User: How does this nanobody sit on its target, a HutD-family protein from Bacteroidales?

Target: MKIIRQEDYPTNAWAGGITREVFIYPESSSLAARNFDVRISSAVIDSTESRFSDFSGYTRYIMPLEGDIRLFIANREIRLKKAHPYKFSGSIPVCSANTPGAIDFNVIARDGTEVEVHIAADGDAFNTDRPAIVFALDNIEVNHTPLRRYDTALLSAPFHLSGGKAAIIRR

Starting design: QVQLVESGGGLVQPRGSLRLSCAASGFTDSIIKMSWYRQAPGKEREMVSTIYFRVYTTNYSDSVKGRFTISRDNAKNTVYLHMNSLKPEDTAVYYCNALTSSGSPWGQGTQVTVSS

Advisor: These structures and binding effects are model predictions, so experiments might show something different. Numbering runs sequentially along each chain, without an antibody scheme.

The binder's CDR2, from Tyr52 to Asn59, lies against the target's Gln6, Ile18, Arg20, Val44, Asp46, Glu66 and Tyr150. In CDR1, Ile32 touches target Pro100 and Gly101, while Lys33 forms a salt bridge with target Asp46, which Leu99 of CDR3 also contacts.

User: Should the replacement p.Tyr56Phe count as a gain in binding?

Advisor: No, predicted binding is neutral, so Tyr56 stays. Tyrosine rests against target Gln6. Phenylalanine adds a backbone hydrogen bond there and reaches Glu7, while the binder's Asn59 leaves target Ile18. The hydroxyl seems dispensable.

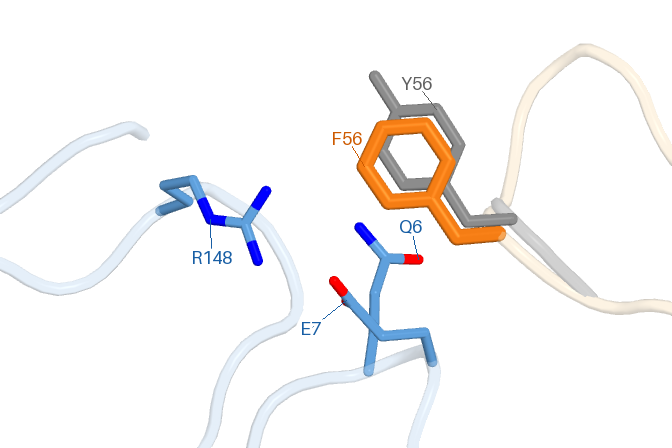
p.Tyr56Phe near target Gln6, Glu7 and Arg148, with the old side chain gray, the new one orange and target residues blue. In every panel, a dashed line is a polar contact in that particular model; a bond that most other predictions lack is treated as absent in the text.

User: Would p.Tyr52Val outcompete the working design?

Advisor: No, it is predicted to lose. Tyr52 covers target Ile18 and Val44 and hydrogen-bonds to Asp46. The variant has no reliable pose, but valine is presumably too short and nonpolar to do both jobs.

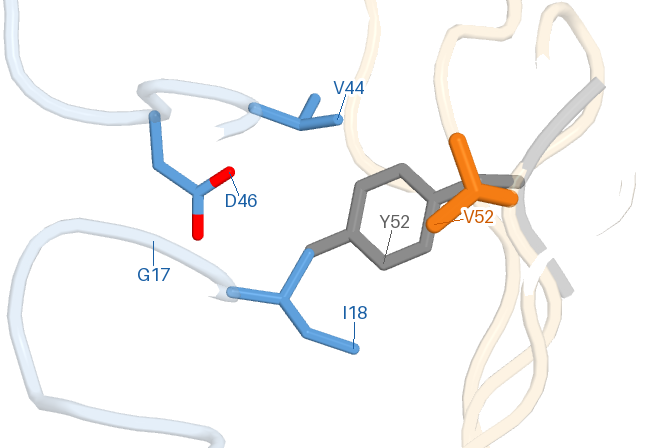
p.Tyr52Val near target Ile18, Val44 and Asp46.

User: Does p.Asn59Arg make a better or worse binder?

Advisor: Neither; it is computed to be comparable and is not kept. The side chain trades target Ile18 for Ala13 without finding a charge partner, and the binder's Thr57 loses target Arg20.

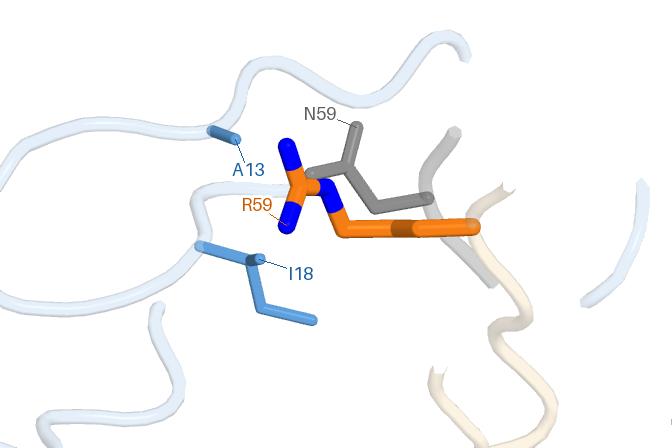
p.Asn59Arg near target Ala13 and Ile18.

User: Which binds more strongly, p.Val55Trp or the working design?

Advisor: The working design, by a large predicted margin. Val55 nestles among target Arg20, Val44 and Tyr150. Tryptophan probably overfills that space, though the variant's placement is uncertain.

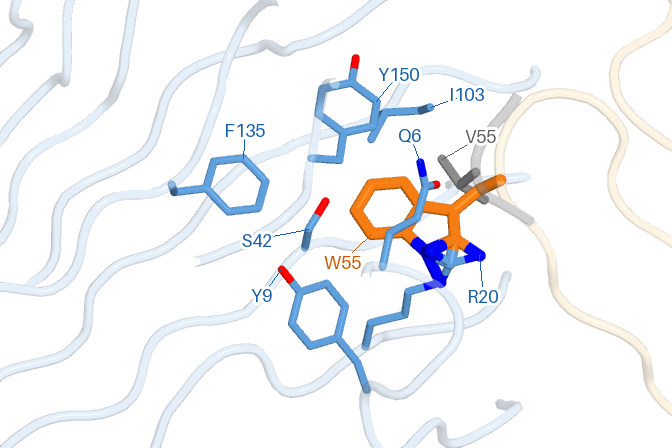
p.Val55Trp near target Arg20, Ile103 and Tyr150.

User: Is p.Thr57Tyr a gain-of-binding variant?

Advisor: Yes, it gains predicted binding and becomes the working design. Threonine touches target Ile18 and Arg20; tyrosine keeps Ile18 and reaches Thr11 instead, plausibly covering more of the strand surface with its ring. The binder's Tyr52 also settles against target Asp46, while Asn59 leaves target Ile18.

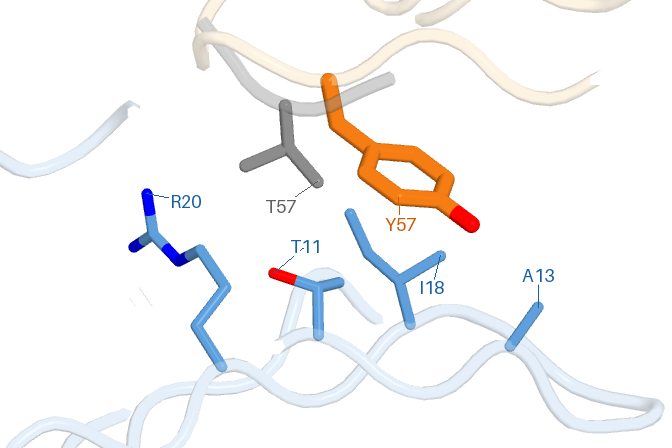
p.Thr57Tyr near target Thr11, Ile18 and Arg20.

User: Would p.Tyr57Gln beat that design?

Advisor: No, it is expected to lose. Glutamine hydrogen-bonds to the backbone of target Gln6 and touches Arg20, but gives up Thr11 and Ile18. The polar bond apparently cannot repay the lost ring packing.

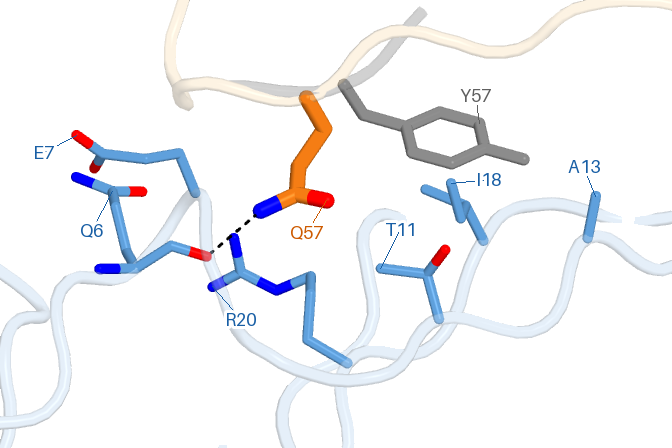
p.Tyr57Gln near target Gln6, Thr11, Ile18 and Arg20.

User: Is the binder better or worse with p.Tyr52Arg?

Advisor: Worse, in the prediction. Arginine retains target Ile18 and turns the hydrogen bond with Asp46 into a salt bridge, but no longer packs against Val44 or Asp46. Matching the charge seems less useful than tyrosine's fit.

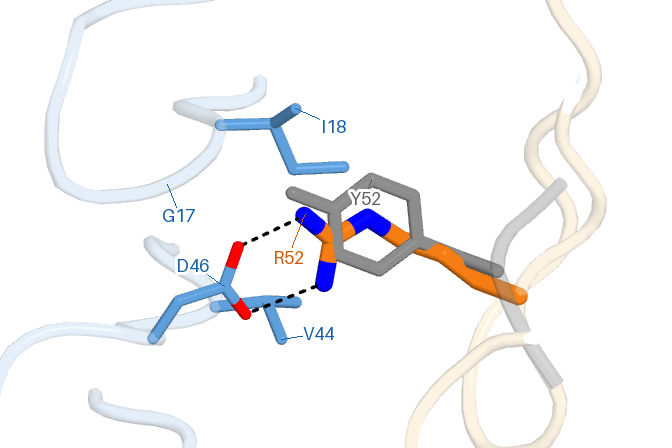
p.Tyr52Arg near target Ile18, Val44 and Asp46.

User: How does p.Tyr56Val rank against the working design?

Advisor: The variant is predicted to be stronger and is carried forward alongside Tyr57. Here Tyr56 touches target Gln6 and Glu7 and hydrogen-bonds to Arg148. Valine keeps the first two, loses Arg148 and gains a backbone hydrogen bond to Gln6. The binder's Arg54 loses its bond to the backbone of target Gly101. Phenylalanine made the same Gln6 bond without benefit in the starting design, so valine's compact shape may matter too.

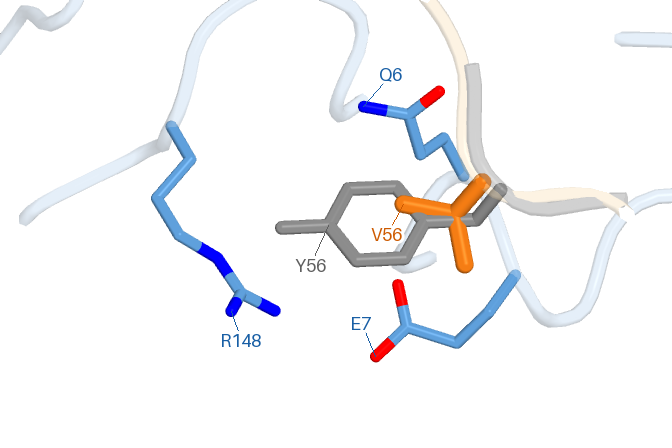
p.Tyr56Val near target Gln6, Glu7 and Arg148.

User: Does p.Tyr57Ile gain binding?

Advisor: No, the predicted loss is large. Isoleucine holds target Ile18 but swaps Thr11 for Arg20, and the binder's Tyr52 stops packing against target Asp46. Hydrophobicity alone does not appear to substitute for tyrosine's flat, long shape.

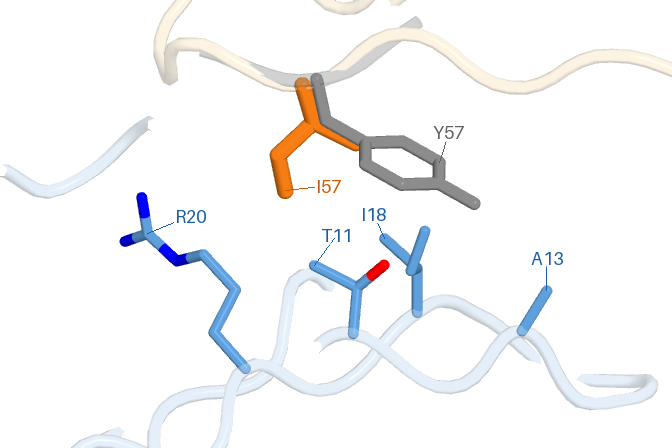
p.Tyr57Ile near target Thr11, Ile18 and Arg20.

User: Could p.Arg54Tyr outcompete the working design?

Advisor: No, it is modelled as losing badly. Arg54 forms a salt bridge with target Glu66, which neutral tyrosine cannot reproduce. With no dependable pose for the variant, lost charge and poor ring fit both remain possible causes.

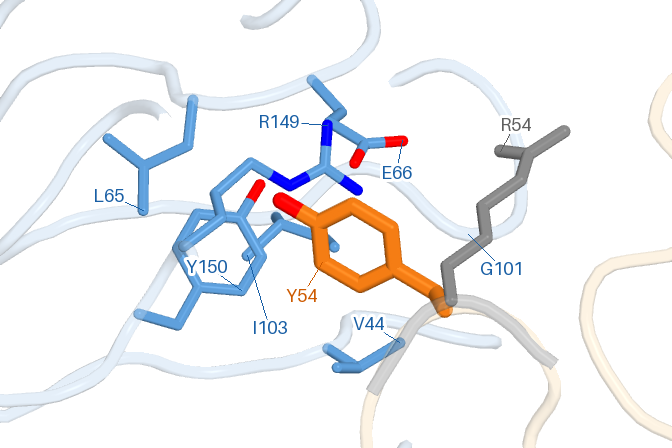
p.Arg54Tyr, with the variant laid onto the earlier design's pose, near target Glu66, Gly101 and Tyr150.

User: With Val56 and Tyr57 in place, does p.Val55Trp make a better or worse binder?

Advisor: A far worse one, by prediction. Tryptophan keeps target Arg20 and Val44, loses Tyr150 and reaches Ser42, Ala43 and Ile103. The binder's Tyr57 picks up target Ala13, but Val56 loses its hold on target Gln6 and Glu7, including the hydrogen bond. The bulky ring seems to pry its neighbour away.

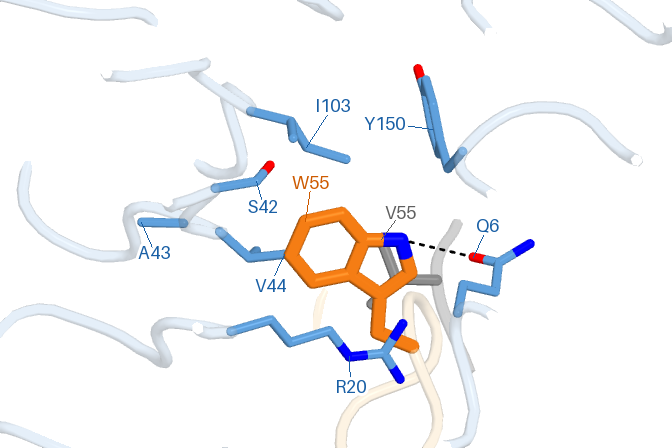
p.Val55Trp near target Arg20, Ser42, Val44 and Ile103.

User: Which is stronger, p.Tyr57His or the working design?

Advisor: The working design is expected to bind more strongly. Both rings touch target Thr11 and Ile18, so the contacts do not explain the difference. Histidine, smaller and more polar, may cover them less effectively.

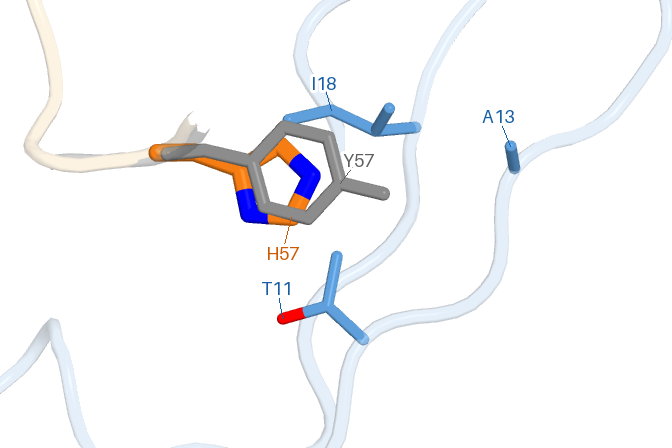
p.Tyr57His near target Thr11, Ala13 and Ile18.

User: Should p.Val55Leu be considered a gain?

Advisor: No, predicted binding falls sharply, and the variant cannot be placed with confidence. Leucine is only a carbon larger and branches farther out, which suggests that the space among target Arg20, Val44 and Tyr150 is selective about shape.

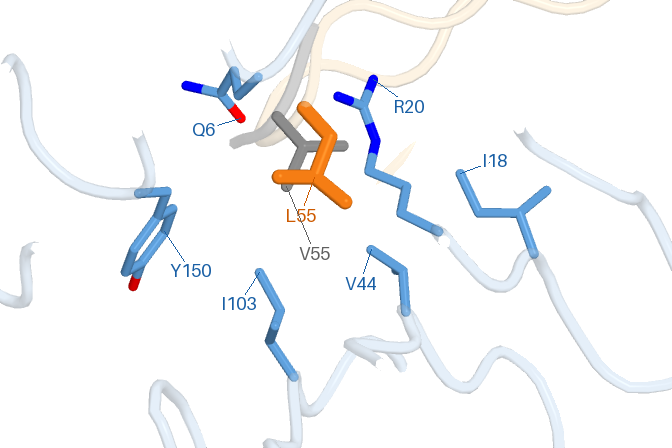
p.Val55Leu near target Arg20, Val44 and Tyr150.

User: Would p.Ile32Thr win against the working design?

Advisor: Yes, it is predicted to, and it becomes the working design. Isoleucine touches target Pro100 and Gly101. Threonine keeps only Gly101, while the binder's Leu99 now meets target Pro100. The smaller side chain may let CDR3 settle against that loop.

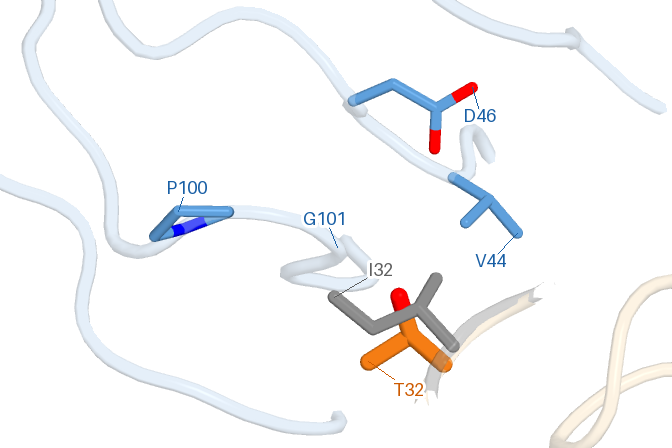
p.Ile32Thr near target Pro100 and Gly101.

User: Does p.Met34Ile leave the binder better or worse?

Advisor: Neither; computed binding is comparable, so Met34 stays. This fits a position where neither side chain steadily contacts the target.

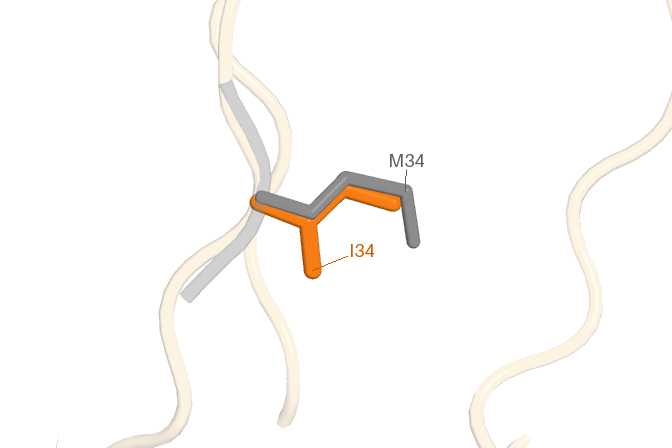
p.Met34Ile, with no target residue close enough to draw.

User: Which design is best overall?

Advisor: The one carrying p.Ile32Thr/p.Tyr56Val/p.Thr57Tyr. It is predicted to bind far better than the start, with a confidently modelled interface.

Final design: QVQLVESGGGLVQPRGSLRLSCAASGFTDSITKMSWYRQAPGKEREMVSTIYFRVVYTNYSDSVKGRFTISRDNAKNTVYLHMNSLKPEDTAVYYCNALTSSGSPWGQGTQVTVSS

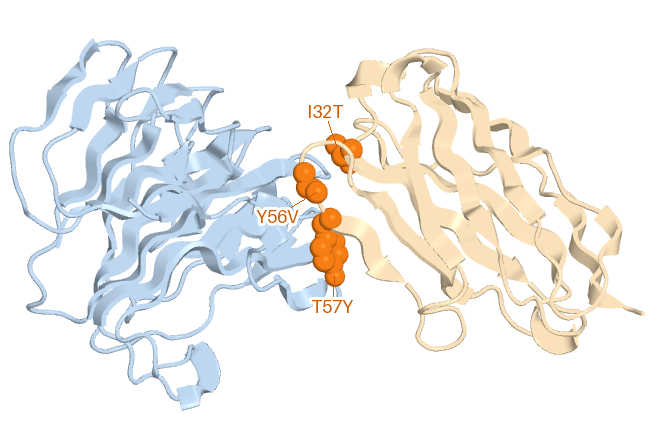
The final complex, with the target pale blue, the binder pale orange and side chains that differ from the start as orange spheres.

User: What does this target want from a binder?

Advisor: The predictions favor a closely fitted CDR2. Tyr52 spans target Ile18 and Val44 while hydrogen-bonding to Asp46, and Tyr57 lays a large ring over target Thr11 and Ile18. Between them, small branched side chains do best: Val55 among target Arg20, Val44 and Tyr150, and Val56 with its backbone bonded to target Gln6.

Outside CDR2, they favor a small residue such as Thr32 beside target Gly101, with Leu99 against target Pro100 and Asp46. Lys33 keeps its salt bridge to that aspartate, though no round tests it. Arg54 is preferred over tyrosine, but its bridge to target Glu66 is not among the final design's contacts, so its role is less certain.

The predictions argue against enlarging binder position 55, giving up either tyrosine, or trading good packing for a new hydrogen bond or salt bridge.